# Designing a minibinder against a bacterial L,D-TPase domain protein

The target is a bacterial L,D-TPase catalytic domain-containing protein.

Target sequence: MVAIGSLCTIRMQAPVRVVARMRKTWFLLFLWIMFGLSPLAAEETPDIEIWLRERVGRFGDYEFPIIGGSAEYPTPVGAFQVEWKSRLWWSKQWNAPMPYAVFFYGGAAIHEGSLSSHSHGCVRVPASAARYIYNLAREKQTRVFVYP

Starting binder sequence: QSKLDQKFRRKMERIDDKLVRRVDKLMNERGLEIEDPEVMAVIDKYQDKMPAAYKKYKKKKAKEEANQ

Predicted starting complex, target first:
């Protein structure tokens, strides 16, 4: 009757017993320790790294091709942070779409686009890379390093 | 990361989701291209909300950091 994804049936490796057994003991100890004001650390993302000359980018273990800006409109080099993201951004200046835009400095973004010619300063990446970066990058947490 | 950062991220996600949903309706249900004036009008109506929210967030973030 119900089609279950092929991976759903594998999760029953005794997660409930471990959680239930530790819940009572860990709960009491955890409350006492938490009065020491140790907040849970937020999960950090890996860094985004862009090598403009080599035309390669990396996000954690994921490597992808890129193309940056022309000499007239260079991509900013340096250490930055993801500022904000948009699944669909329209550049009024260039009258062109910037799908899966991840902004990191003054209007410069990493976004899906053609690698066949230089941009006006943004970092263009293939569609799969753009979606991957967009989904995992976090505003004001994920760092972006752009190397010449 | 702070509660300010999380609140900003959620606000940006809401704006982005509304924009994408409305554009998707025009393009997939009515078959319009992204360059169609009706699609572009929706983009114009919503996308400027994102840099506006970012500007407000930056102001609050700078105040938060100055108090540390």

Every structure and outcome here is a computed prediction; nothing is measured in a laboratory.

## Trial 1: Met50→Gln

What is the call on Met50→Gln, in the binder's second helix: keep, cut, or indifferent?

Result: Keep; predicted binding improves greatly, and this design becomes the baseline.

Methionine rests against the target's Trp84 and Ser86. Glutamine preserves both contacts and adds a hydrogen bond to Ser86, so a polar tip on a similarly sized side chain probably suits this partly polar patch. Meanwhile, the binder's Ile43 picks up a contact with the target's Leu88, and its Val23 loses one.

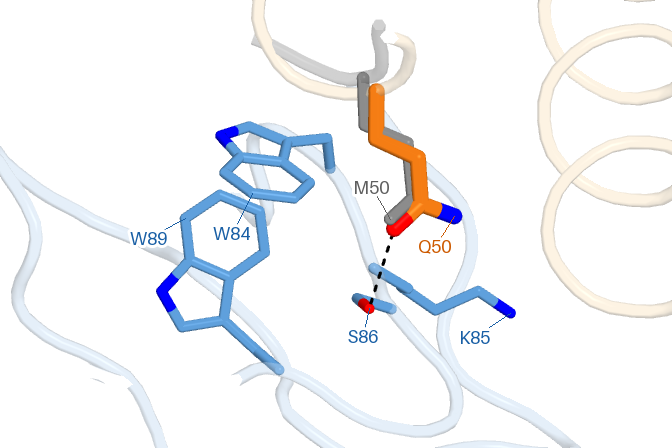
Met50→Gln, with the old side chain in gray, the new one in orange, and the target's Trp84, Lys85, Ser86 and Trp89 in blue. In every panel, a dashed line is a polar contact in that particular model; some don't hold up in repeat predictions, and the text doesn't count them.

## Trial 2: Asp44→Glu

What does Asp44→Glu, also in the second helix, do to affinity for the target?

Result: It lowers predicted affinity sharply, so Asp44 stays.

Aspartate only grazes the target's Lys92, while the longer glutamate lies against it. The binder's Leu19 and Ile43 also gain contacts, with the target's Leu88 and Trp90 respectively. These additions do not explain the loss: more contact need not mean a better design.

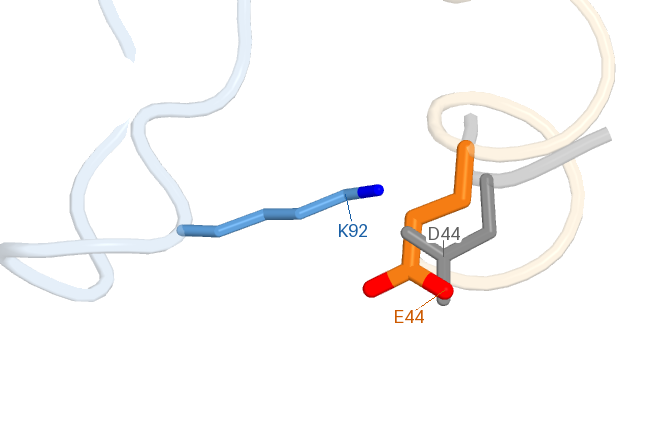
Asp44→Glu beside the target's Lys92.

## Trial 3: Ile43→Phe and Gln47→Val

Is the binder worse than the baseline after Ile43→Phe and Gln47→Val, both in the second helix?

Result: Yes, it is predicted to bind far worse, and neither replacement is kept.

Phenylalanine retains isoleucine's contact with the target's Leu88 and adds Trp90. Gln47 lies against the target's Trp89 and Trp90 and hydrogen-bonds to the Trp90 backbone; valine touches Trp90 and Lys92 but cannot make that bond. The binder shifts, and its Asp16 trades a hydrogen bond to the target's Tyr134 for one to Ser86. Losing the glutamine's bond may matter, but the two replacements cannot be separated.

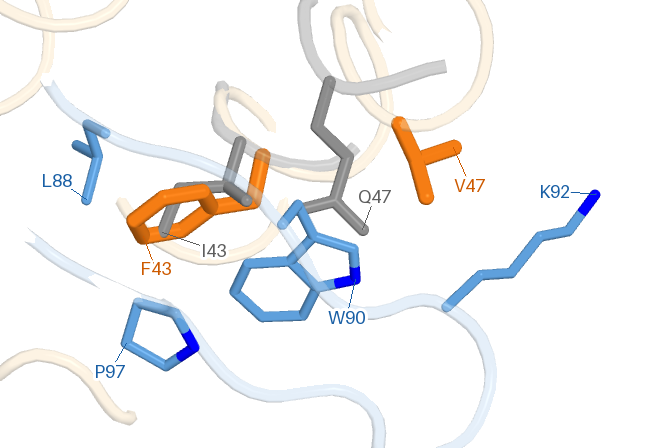
Ile43→Phe and Gln47→Val near the target's Leu88, Trp90, Lys92 and Pro97, with the old binder overlaid on the new pose.

## Trial 4: Arg30→Lys

Does Arg30→Lys, in the first helix, make the binder weaker?

Result: Yes, it is weaker in the prediction, so Arg30 remains.

Both residues are positively charged, and neither makes steady contact with the target. The interface offers no explanation for the decline.

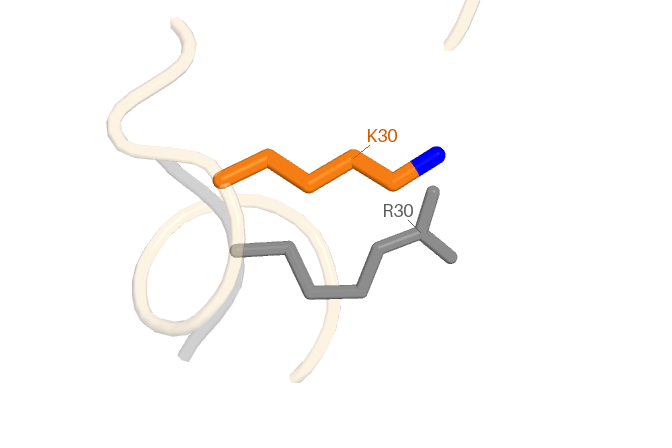
Arg30→Lys, with no target residue near enough to draw.

## Trial 5: Gln50→Val

What does Gln50→Val do to the binder's affinity?

Result: Predicted affinity falls steeply, and the baseline stands.

The variant cannot be placed on the target with confidence, so its contacts are unknown. Valine is short, less favorable in a helix, and unable to reproduce glutamine's hydrogen bond to the target's Ser86. Any of these could contribute.

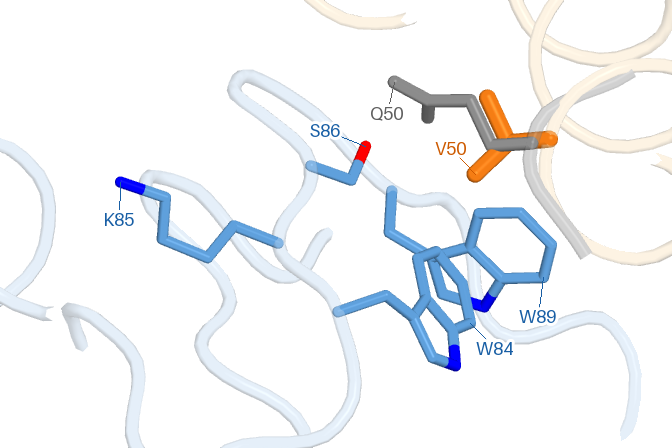
Gln50→Val overlaid on the earlier design's pose, near the target's Trp84, Lys85, Ser86 and Trp89.

## Trial 6: Arg9→Gly and Asp44→Glu

Are Arg9→Gly, in the first helix, and Asp44→Glu tolerated together without loss of affinity?

Result: No, a large loss is predicted, and the pair is dropped.

In the baseline, Arg9 forms a salt bridge with the target's Glu139 and a hydrogen bond to its backbone, despite lying against the like-charged Arg138. Glycine removes that side chain and tends to loosen helices. However, no reliable pose emerges, and Asp44→Glu alone already harms this baseline, so glycine's share is unknown.

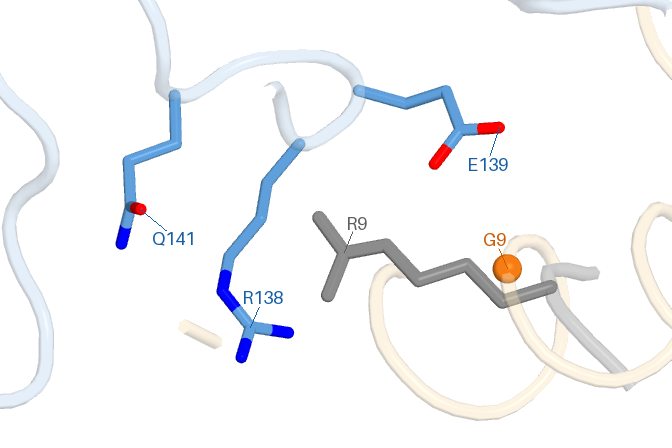
Arg9→Gly near the target's Arg138, Glu139 and Gln141.

## Trial 7: Asp48→Glu

Keep, cut, or indifferent: which fits Asp48→Glu, in the second helix?

Result: Cut; computed binding is much worse.

Asp48 brushes the target's Lys92 in the baseline, whereas glutamate finds no steady partner. The charge is unchanged, so the shorter side chain may be better placed, though losing so light a contact hardly accounts for the size of the drop.

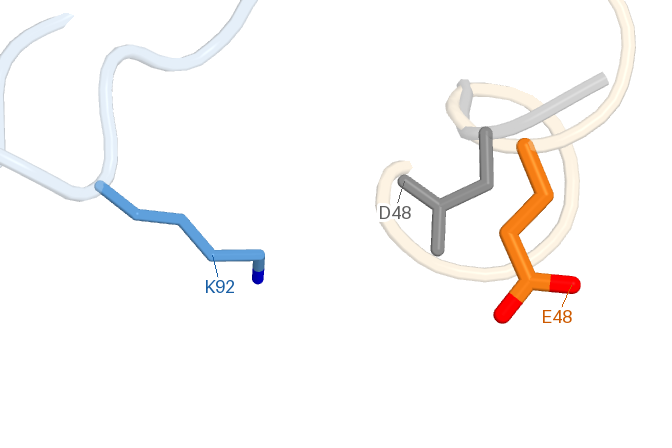
Asp48→Glu beside the target's Lys92.

## Trial 8: Gln50→Phe

How does Gln50→Phe affect affinity for the target?

Result: It lowers predicted affinity by a wide margin, so Gln50 stays.

The ring keeps the contacts with the target's Trp84 and Ser86 and reaches Trp89, but the hydrogen bond to Ser86 disappears. The binder's Arg9 also loses its salt bridge with the target's Glu139. Methionine, valine and phenylalanine all trail glutamine here, suggesting that hydrogen bonding matters more than hydrophobic bulk.

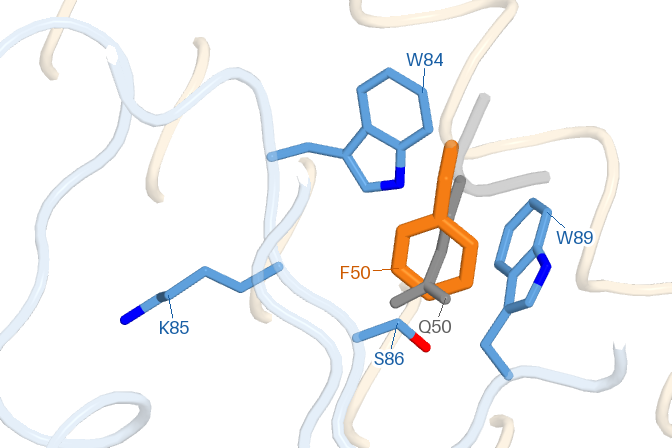
Gln50→Phe near the target's Trp84, Lys85, Ser86 and Trp89.

## Trial 9: Arg9→Tyr and Glu35→Ile

Do Arg9→Tyr and Glu35→Ile, the latter in the loop between the helices, leave the binder worse than the baseline?

Result: Yes, it is expected to bind worse, and both are discarded.

Tyrosine lies against the target's Arg138 but gives up arginine's salt bridge and hydrogen bond to Glu139. At binder position 35, both side chains merely skim the target's Trp90. The contacts point toward position 9, but this trial alone cannot assign the loss.

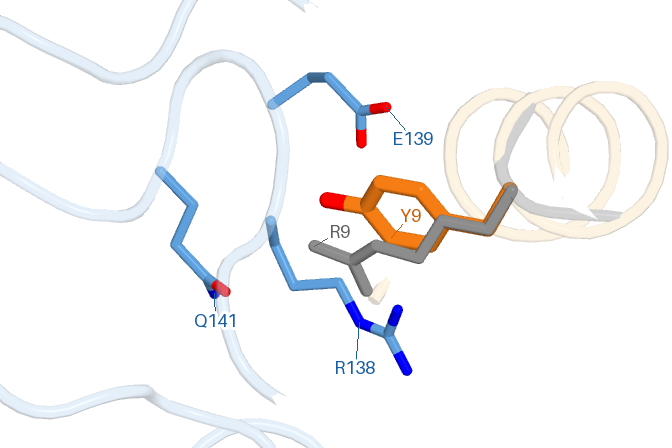
Arg9→Tyr near the target's Arg138, Glu139 and Gln141, with the old binder overlaid on the new pose.

## Trial 10: Arg9→Tyr

Does Arg9→Tyr by itself weaken the binder?

Result: Yes, predicted binding is far weaker, so Arg9 is retained.

Tyrosine now touches the target's Glu139, again without the salt bridge or hydrogen bond. Those polar links apparently outweigh any repulsion from the target's Arg138. The milder loss in trial 9 hints that Ile35 offsets some damage, though its faint contact does not show how.

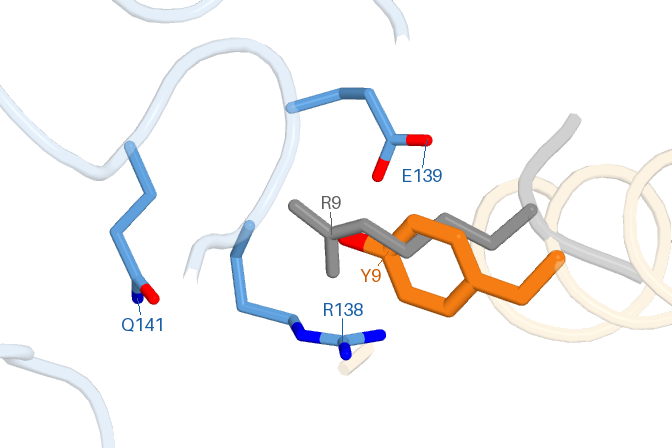
Arg9→Tyr near the target's Arg138, Glu139 and Gln141.

## Trial 11: Met40→Arg

What happens to affinity with Met40→Arg, in the second helix?

Result: Predicted affinity rises, and Arg40 joins the baseline.

Both side chains rest on the target's Trp90. Arginine can lay its flat, charged end against an aromatic ring, which may suit this site. Three other contacts appear and could also help: the binder's Leu19, Ile34 and Ile43 meet the target's Leu88, Pro97 and Trp90, respectively.

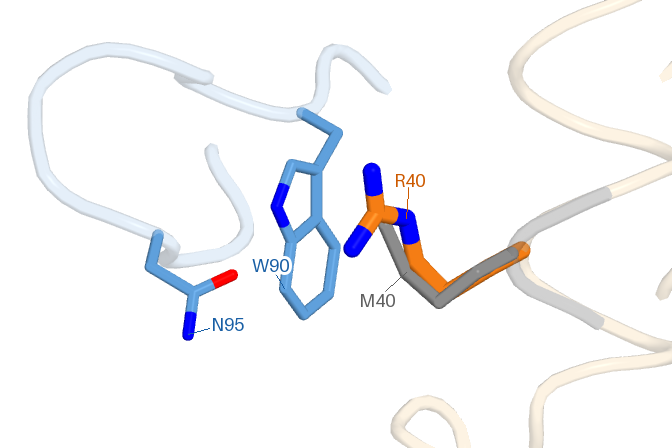
Met40→Arg near the target's Trp90 and Asn95.

## Trial 12: Glu13→Pro

Is Glu13→Pro, in the first helix, tolerated without loss of affinity?

Result: No, computed affinity declines, and Glu13 stays.

Neither residue contacts the target steadily. One turn away, however, the binder's Arg9 loses its salt bridge with the target's Glu139 and its contact with Arg138. Proline lacks the backbone NH that a helix needs, so it probably disturbs the stretch that positions Arg9.

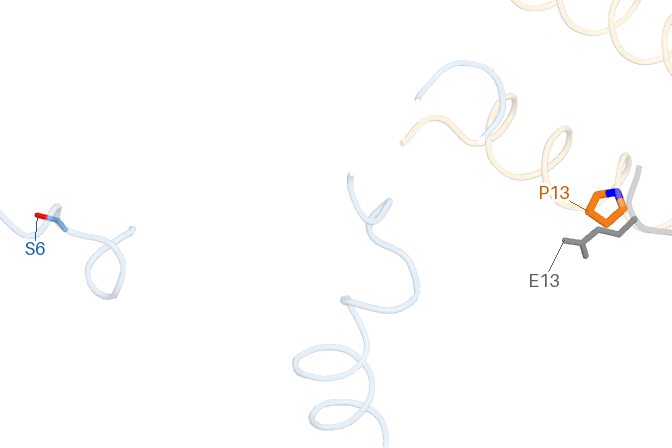
Glu13→Pro near the target's Ser6.

## Trial 13: Gln47→Tyr

Should Gln47→Tyr be kept, cut, or met with indifference?

Result: Cut; predicted binding worsens drastically.

Glutamine fits against the target's Trp89 and Trp90 while bonding to the Trp90 backbone. With tyrosine, no trustworthy pose is found. Its rigid ring may be unable to reproduce that bond in the space available, a reading consistent with the poor showing of the pair containing Val47.

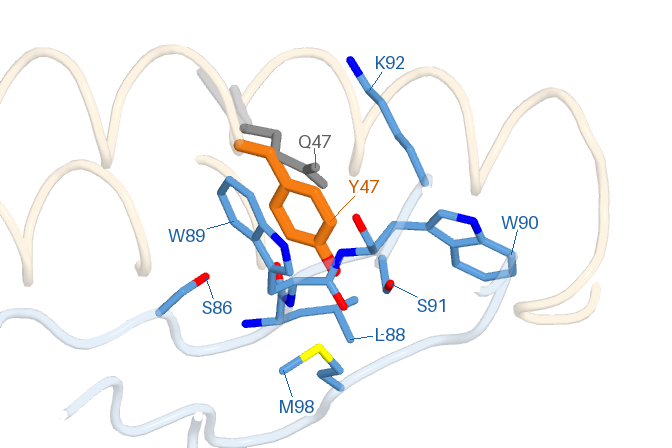
Gln47→Tyr overlaid on the earlier design's pose, near the target's Ser86, Leu88, Trp89, Trp90, Ser91, Lys92 and Met98.

## Trial 14: Glu13→Leu

What does Glu13→Leu do to affinity for the target?

Result: It leaves predicted affinity about the same, and the baseline keeps Glu13.

Glutamate has no steady partner, and leucine only grazes the target's Tyr134. Both are comfortable in helices, unlike proline. This position therefore seems to need a sound backbone more than a particular charge.

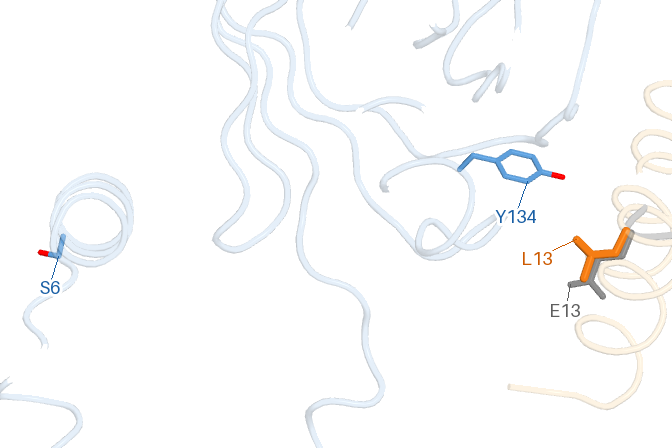
Glu13→Leu near the target's Ser6 and Tyr134.

## Trial 15: Leu19→Lys and Asp44→Glu

With Leu19→Lys, in the first helix, and Asp44→Glu, does the binder fall below the baseline?

Result: No, it is predicted to bind better, and both replacements enter the baseline.

Lysine preserves leucine's contact with the target's Leu88, while its amino group adds hydrogen bonds to Ser86 and the Leu88 backbone. Glu44 lies against the target's Trp90 and Lys92, where aspartate only brushes Lys92. In the binder's loop, Glu35 settles against the target's Trp90 and Ile34 leaves Leu88.

Lysine's new bonds are a plausible cause, but it is not tested alone. Glu44, harmful in trial 2, now has both Lys19 and Arg40 for company, so its effect may depend on context. The credit belongs to the pair.

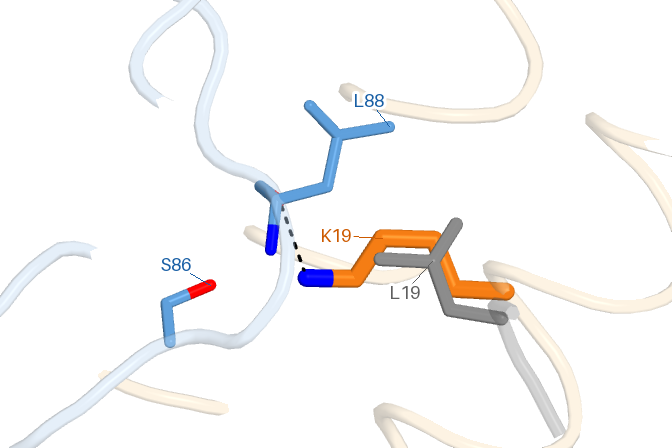
Leu19→Lys near the target's Ser86 and Leu88.

## Trial 16: Gln1→Ser

Does Gln1→Ser, at the binder's N-terminus, make it a weaker binder?

Result: No, modelled binding is essentially unchanged, and Gln1 stays.

Glutamine makes glancing contact with the target's Arg138, while serine hydrogen-bonds through its backbone to the target's Glu43. A bond at a flexible chain end probably adds little.

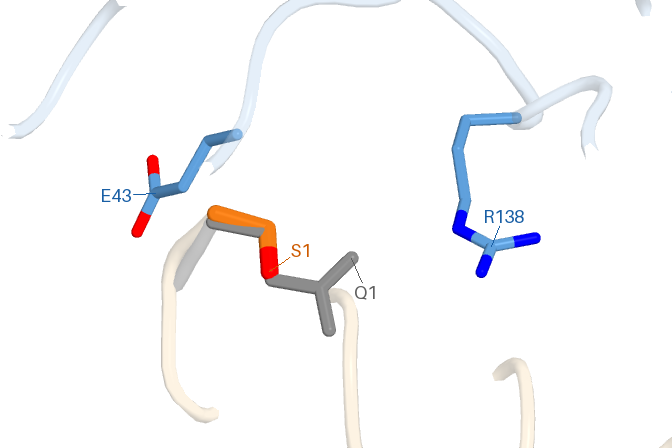
Gln1→Ser near the target's Glu43 and Arg138.

## Trial 17: Asp16→Glu and Tyr54→Leu

What do Asp16→Glu, in the first helix, and Tyr54→Leu, in the second, do to affinity?

Result: They lower it in the prediction, and neither is carried forward.

Glu16 retains aspartate's hydrogen bond to the target's Arg87 backbone but swaps the bond to Tyr134 for one to Ser86. Leu54 still touches the target's Trp84 but, unlike tyrosine, misses Glu83. The pose shifts, and the binder's Gln50 loses its bond to Ser86 while its Phe8 leaves the target's Glu139. Either replacement could be responsible.

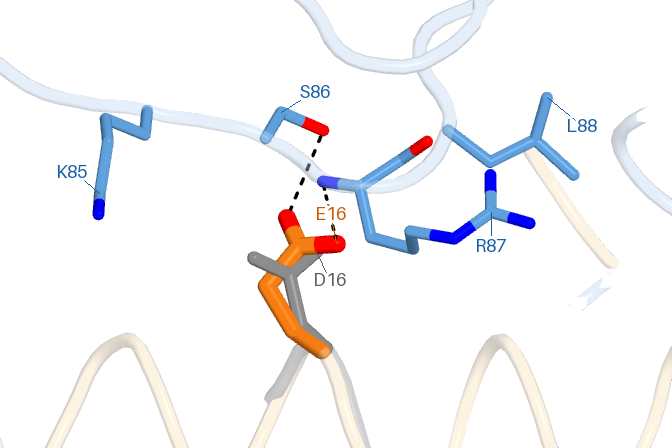
Asp16→Glu near the target's Lys85, Ser86, Arg87 and Leu88, with the old binder overlaid on the new pose.

## Trial 18: Tyr57→Ile

Can the second helix tolerate Tyr57→Ile without loss of affinity?

Result: No, the predicted loss is large, so Tyr57 remains.

Tyrosine lies against the target's Lys140, whereas the shorter isoleucine makes no steady contact. Although a few contacts form elsewhere, the binder's Phe8 and Met12 lose their hold on the target's Glu139 and Trp84, respectively. The ring may brace this whole end of the interface.

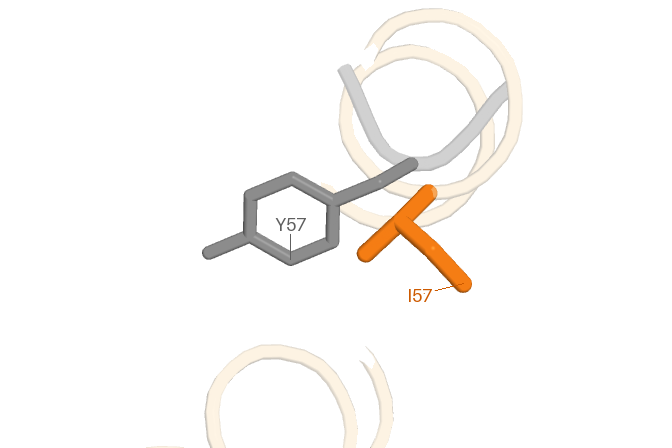
Tyr57→Ile with the old binder overlaid on the new pose and no target residue near enough to draw.

## The best design and what the target favors

The best design comes from trial 15 and carries Leu19→Lys, Met40→Arg, Asp44→Glu and Met50→Gln. It has a confidently modelled interface and is predicted to bind far better than the starting binder.

Final binder sequence: QSKLDQKFRRKMERIDDKKVRRVDKLMNERGLEIEDPEVRAVIEKYQDKQPAAYKKYKKKKAKEEANQ

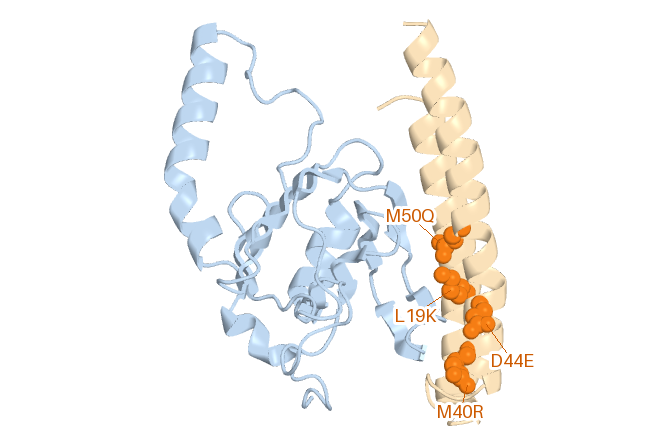
The final complex, with the target in pale blue, the binder in pale orange, and side chains that differ from the start as orange spheres.

The predictions favor side chains that both lie along the target's surface from Trp84 to Trp90 and hydrogen-bond to it. The binder's Gln50 and Lys19 bond to the target's Ser86, while its Asp16, Lys19 and Gln47 bond to the target's backbone at Arg87, Leu88 and Trp90, respectively. The binder's Met12, Ile43 and Tyr54 supply hydrophobic and aromatic contact along the same stretch.

At one end, the predictions favor arginine at binder position 9, paired with the target's Glu139, and tyrosine at 57, against the target's Lys140. At the other, they favor arginine at 40, which in the final model rests on the target's Trp90 and bonds to Asn95, and aspartate at 48, which there forms a salt bridge with the target's Lys92. Glutamate at binder position 44 is supported only alongside Lys19 and Arg40.

Binder positions 1 and 13 allow some freedom, but the predictions argue against proline at 13, hydrophobic or aromatic stand-ins for the glutamines at 47 and 50, and removal of Arg9 or Tyr57. They also warn against assuming that a conservative replacement is harmless, since both Arg30→Lys and Asp48→Glu lower predicted affinity.